# Fitting a helical minibinder to a LytTR-type domain

This site poses a problem of mixed chemistry. Aromatic and aliphatic side chains, which tend to avoid water, sit among charged groups that are costly to bury. A binder has to accommodate both.

The target is an HTH LytTR-type domain-containing protein from Siphonobacter: MYSNPALGAASQKWAVPDGTIPVFDRRIQYVPVDEIIMIEGDGNYTNFSCTNGRRIMVSKTLRDYEKLLGENSPFFRIHKSYLINRRFVQRYDVRGEDCVWLKTGHILSIARRRKHEFDQFMRQHARRN

The starting design is a three-helix minibinder of 63 residues: QKETEKKKKEALELFAETYDETIENGYSEEHAAGIALIFLRMIGYHETANKLEKLAEEIFASQ

Every structure and binding effect here is computed rather than measured. Each candidate is ranked against the parent, the best design so far, and swaps always refer to the binder.

## E21Y, N25L and I43D

On this prediction, E21Y, N25L and I43D together would weaken binding. In the parent, E21 and N25 on helix 1 lie against target F24, while I43 on helix 2 meets target D64 and K67. The candidate cannot be placed reliably, so the cause stays open.

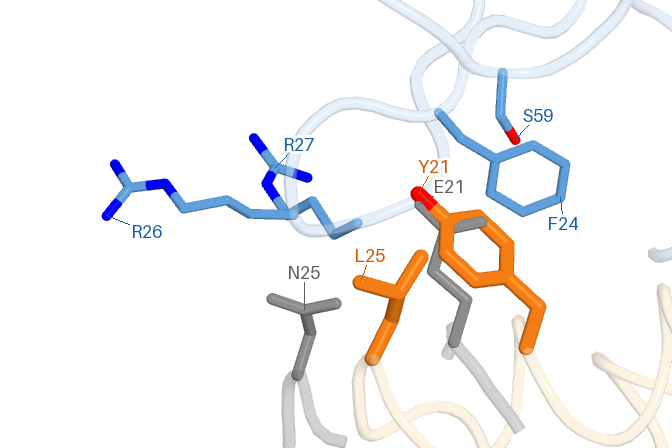
E21Y and N25L near target F24, R26 and S59, with old side chains gray, new ones orange and target residues blue. In every panel, a dashed line is a polar contact in that particular model; the text goes by what most predictions agree on, which may be fewer bonds.

## T18E, E21W and E53V

Bearing T18E, E21W and E53V, the binder is predicted to hold the target less strongly. The parent's T18 hydrogen-bonds to target K60, its E21 rests on target F24, and its E53, on helix 3, only grazes the surface. Longer side chains may crowd helix 1, but no dependable complex emerges to check this.

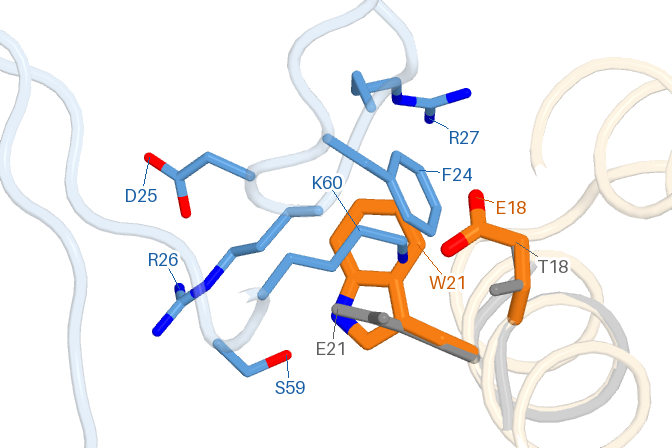
E21W and T18E overlaid on the parent's pose, near target F24, S59 and K60.

## R41Y

In the R41Y candidate, the modelled interaction is strengthened. Arginine at this helix 2 position has no lasting partner, whereas tyrosine settles against target L7. The ring probably offers that leucine a better nonpolar surface than a flexible, charged chain does. This candidate becomes the parent.

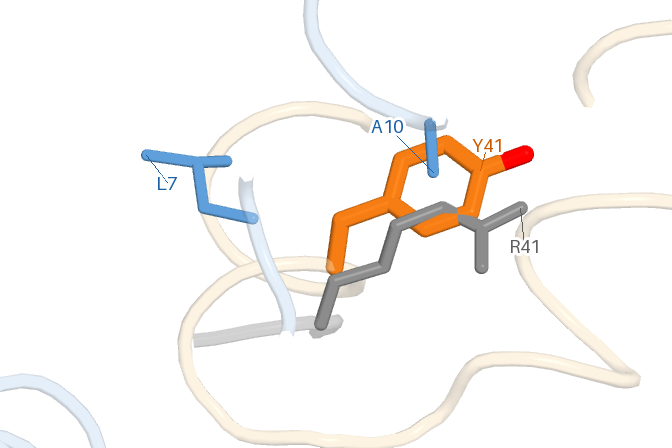
R41Y beside target L7 and A10.

## M42F and H46P

Compared with the parent, M42F with H46P produces far looser predicted binding. Binder M42 nestles among target L7, P22 and L68, and binder H46 touches target A6. The new arrangement is uncertain: a rigid ring may not fit where methionine bends, or proline may disturb the start of helix 3.

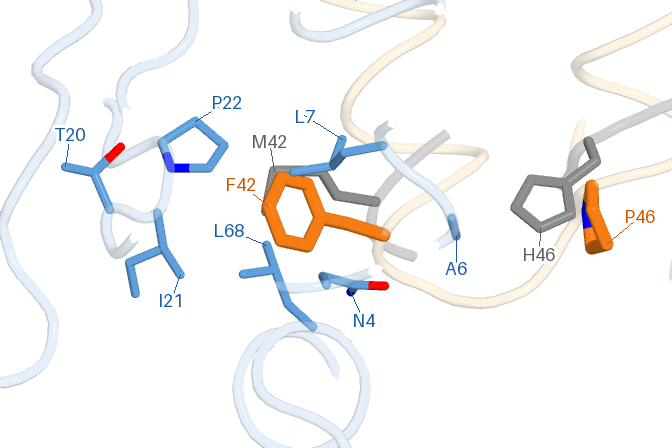
M42F and H46P near target A6, L7, P22 and L68.

## E21L, Y45D and E53Q

E21L, Y45D and E53Q probably make a much worse binder, by this calculation. The parent's E21 hydrogen-bonds to target S59, which a leucine side chain cannot do, while its Y45 and E53 make only glancing contact. Without a trustworthy pose, the loss cannot be assigned to any one swap.

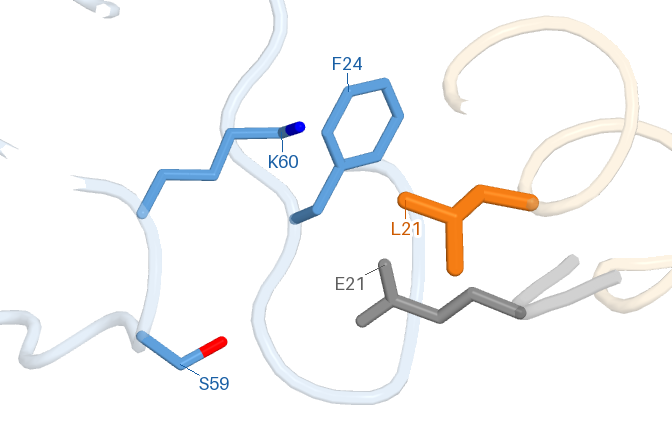
E21L beside target F24, S59 and K60.

## N25E

The prediction is that N25E would make binding far weaker. Binder N25 lies against target F24 and R26. Glutamate might seem a natural partner for that arginine, yet the candidate finds no settled position. Perhaps this spot beside the aromatic ring cannot take the extra length and charge.

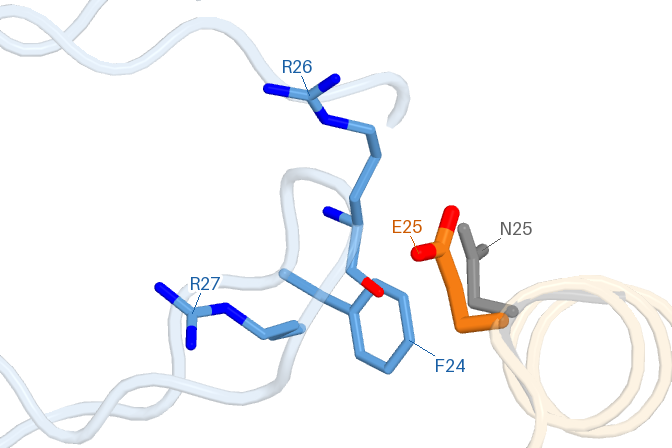
N25E overlaid on the parent's pose, with target F24, R26 and R27.

## F39Q and Y41E

With F39Q and Y41E, the binder is expected to bind much less strongly. The parent's F39 reaches from helix 2 to target P22, I28, K60 and L68, and its Y41 covers target L7. Replacing both rings with polar groups plausibly strips away hydrophobic contact, though the resulting complex is unresolved.

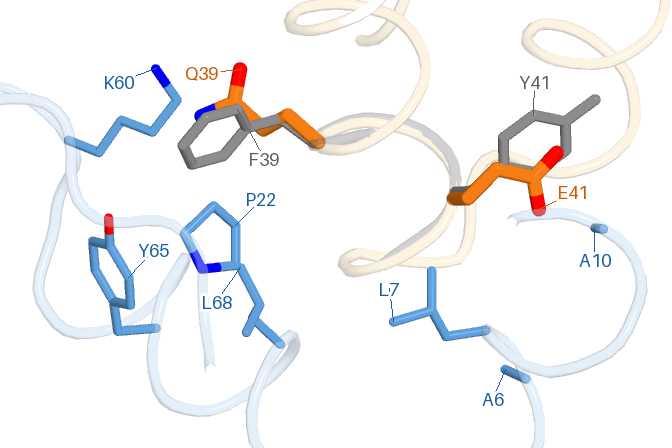
F39Q and Y41E overlaid on the parent's pose, near target L7, P22, K60 and L68.

## I38L, E53D and E57D

In the candidate carrying I38L, E53D and E57D, the computed interaction is greatly strengthened. On helix 2, L38 keeps isoleucine's contacts with target W14, V16 and P22 and also reaches Y30. On helix 3, D53 forms a salt bridge with target K13, while D57 has no regular partner.

Nearby, target W14 gains a hydrogen bond from the backbone of binder G34 and contact with binder Y41, and binder F39 now meets target F24. Moving the branch of residue 38 away from the backbone may let the helix seat better, although the salt bridge could matter too. All three swaps carry forward.

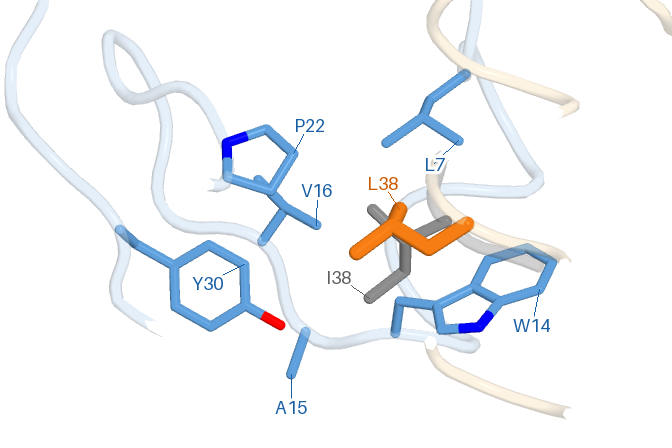
I38L among target W14, V16, P22 and Y30.

## Y41R

Set against the new parent, Y41R gives far looser binding in the model. It removes the ring that now rests on target W14, and no clear pose remains. Together with the opposite swap earlier, this suggests that the position suits an aromatic face better than a charged chain.

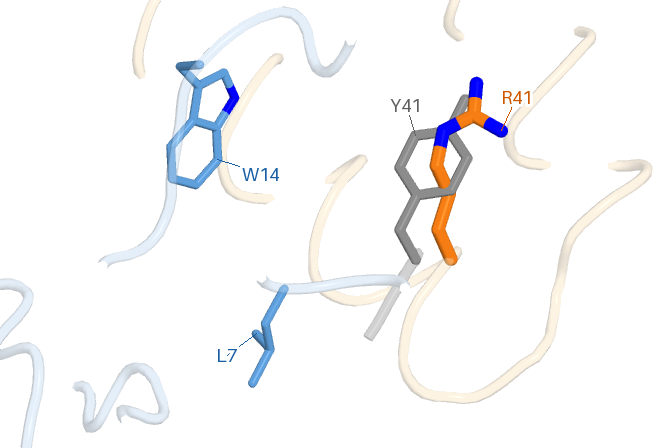
Y41R beside target L7 and W14.

## Y27F, G34E and L38V

The forecast for Y27F, G34E and L38V is a much worse binder. The parent's loop residue Y27 hydrogen-bonds to the backbone of target I28, and its G34 and L38 both meet target W14. Losing a hydroxyl, filling glycine's space or shortening leucine could each hurt, but the geometry is too uncertain to tell.

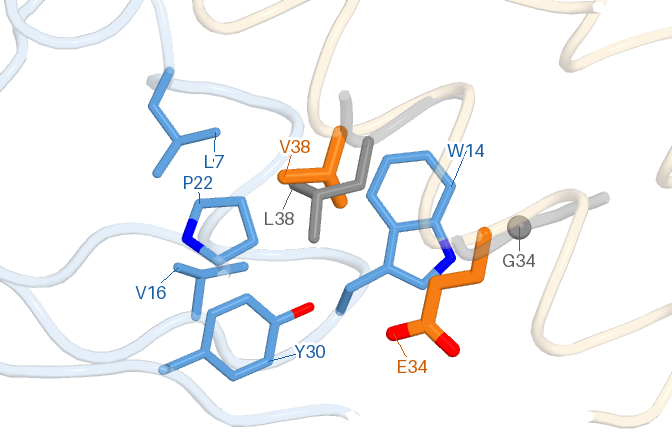
L38V and G34E near target W14, V16, P22 and Y30.

## L14Y and L38I

As modelled, L14Y with L38I would weaken binding. On helix 1, Y14 adds a hydrogen bond to target K60 and contact with target D64. However, binder I38 falls short of target Y30, and binder G34 and Y41 let go of target W14. These losses mirror the gains seen with leucine, which points to position 38 without isolating it.

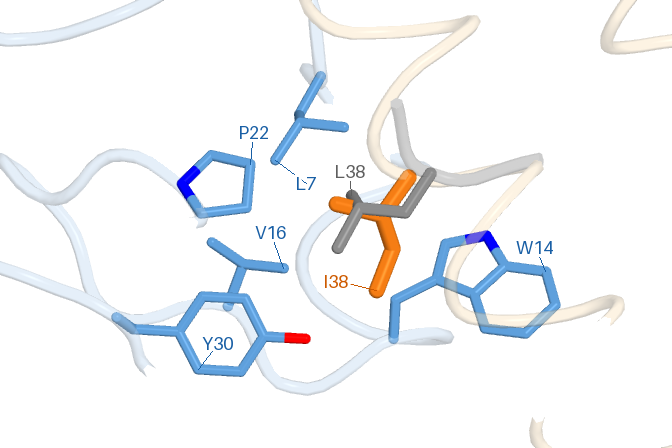
L38I among target W14, V16, P22 and Y30.

## L38V and I43F

Carrying L38V and I43F, the binder has much lower predicted affinity. Valine misses target Y30, and the new phenylalanine gives up target K67. Binder G34 loses its hydrogen bond, and binder F39 parts from target F24 and L68. A new salt bridge from binder D57 to target K13 apparently cannot offset a poorer fit along helix 2.

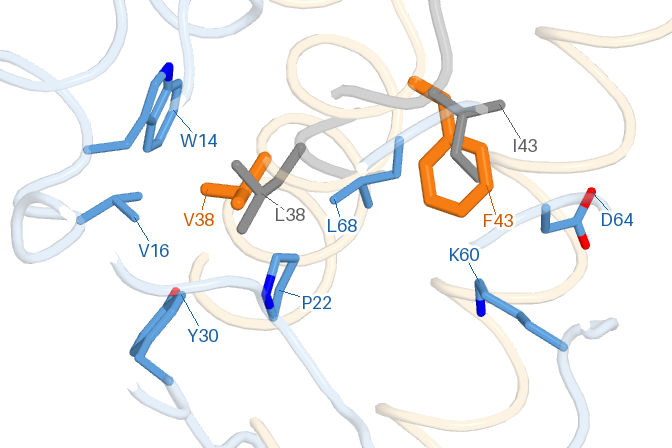
L38V and I43F near target W14, Y30, D64 and L68.

## Y41Q and M42D

With Y41Q and M42D, the calculated interaction is greatly weakened. The parent's Y41 leans on target W14, and its M42 contacts target N4, L7, P22 and L68. No convincing complex forms, plausibly because an amide and an acid now face a largely oily patch.

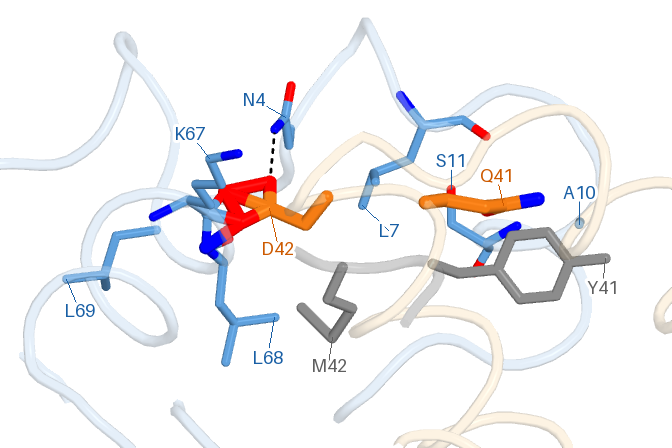
M42D and Y41Q near target N4, L7 and L68.

## K7E and D57E

Relative to the parent, K7E with D57E yields tighter predicted binding. Binder position 7, on helix 1, has no stable contact before or after. The longer E57 just brushes target K13, and binder Y45 gains a hydrogen bond to target K67. Extra negative charge may suit this lysine-rich site, but the contacts explain little. Both swaps join the parent.

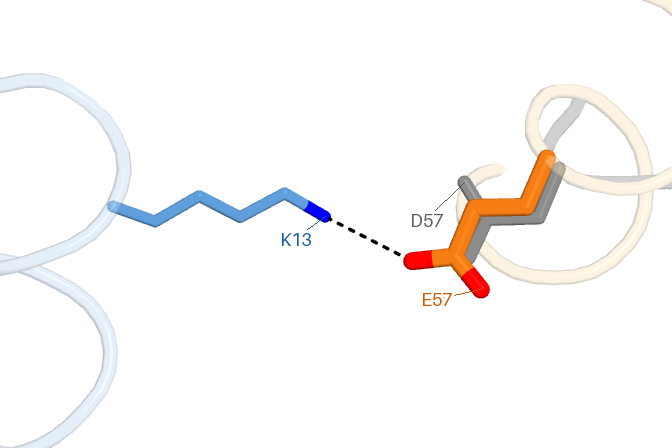
D57E beside target K13.

## T22I and F39W

On this prediction, T22I and F39W would make binding much weaker. Binder residue 22 touches target F24 either way. Tryptophan at 39 trades target F24 and I28 for D64 and Y65, while binder I35, L38 and I43 all lose some contact. The larger ring may be wedging its neighbours away.

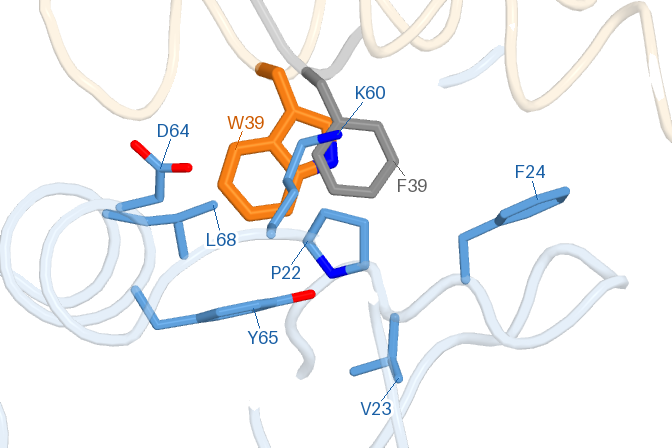
F39W among target P22, F24, D64, Y65 and L68.

## L14F and L37D

Bearing L14F and L37D, the binder is computed to bind far less strongly. Its residue 14 still meets target K60, and its residue 37 still meets target W14. Farther off, binder I43 loses target L68 and binder Y45 loses its hydrogen bond. Pressing a charge against tryptophan may be costly, but the local contacts do not settle the cause.

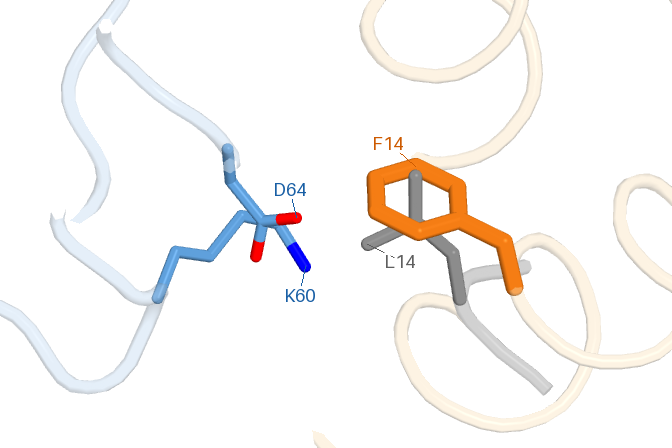
L14F beside target K60 and D64.

## T18E, I35Q and I43L

T18E, I35Q and I43L add up to a much worse binder in the prediction. The parent uses T18 to bond with target K60, I35 to cover target F24 and I28, and I43 to meet target D64, K67 and L68. Polarity at 35 is one possible cause, though the candidate's placement is unreliable.

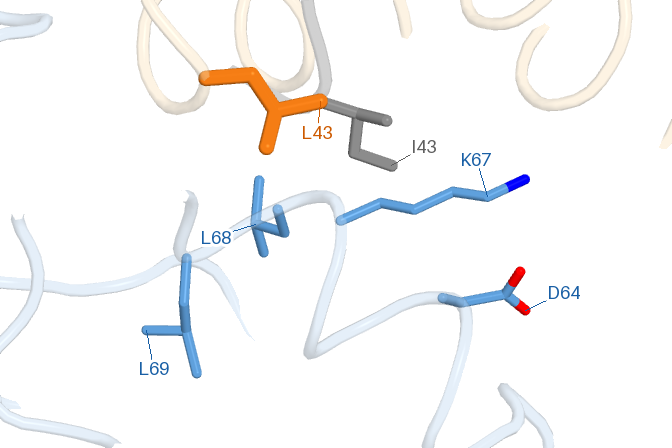
I43L near target D64, K67 and L68.

## L38E, F39L and D53K

Against the parent, L38E, F39L and D53K produce far looser modelled binding. They put an acid at binder L38's hydrophobic site, remove the neighbouring ring, and turn the partner of target K13 into a like charge. Any of these could contribute, and there is no firm pose to separate them.

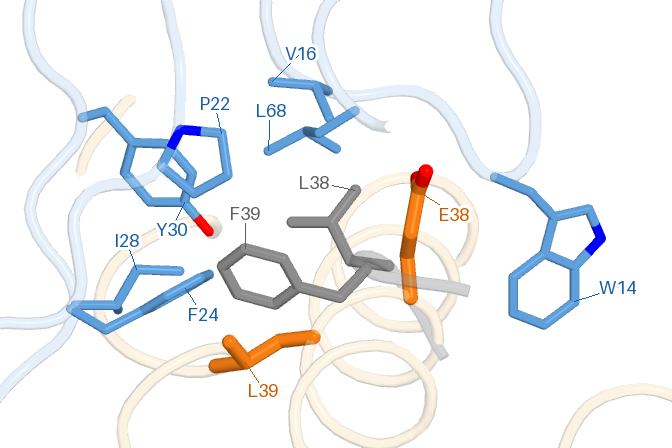
F39L and L38E near target W14, P22, F24 and Y30.

## The resulting design

The best-ranked design is the candidate made by K7E and D57E: QKETEKEKKEALELFAETYDETIENGYSEEHAAGIALLFLYMIGYHETANKLDKLAEEIFASQ

It differs from the start by K7E, I38L, R41Y and E53D, with position 57 back at glutamate, and is predicted to bind far better.

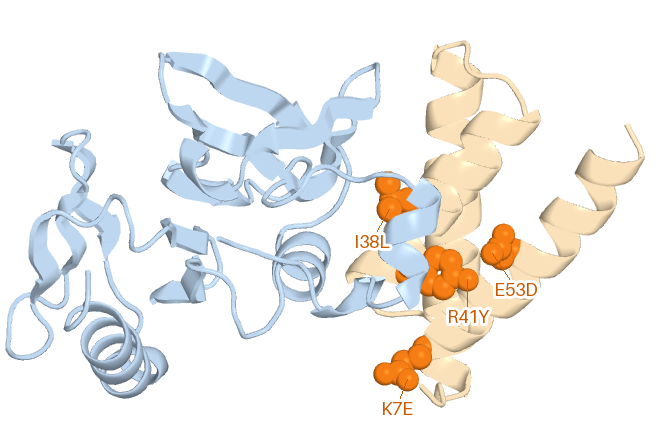
The whole final complex, with the target pale blue, the binder pale orange and side chains that differ from the start as orange spheres.

## What this target wants

The predictions favor a closely fitted hydrophobic face on binder helix 2. I35, L37, L38, F39, Y41, M42 and I43 together cover target L7, W14, P22, F24, I28, Y30 and L68. Tyrosine over arginine at 41 has direct support from single swaps. Leucine over isoleucine or valine at 38, and phenylalanine at 39, rest on combined swaps and their contacts.

Around that face, the favored binder keeps a small, neutral N25 beside target F24. Its T18, E21, Y27 and Y45 hydrogen-bond to target K60, S59, the I28 backbone and K67, respectively, and its acidic D53 pairs with target K13.

The predictions argue against glutamate at binder position 25. Less directly, they also disfavor polar or charged replacements along the hydrophobic face and bulkier rings at 39, 42 or 43. An added hydrogen bond or salt bridge is not expected to compensate when helix 2 loses its fit.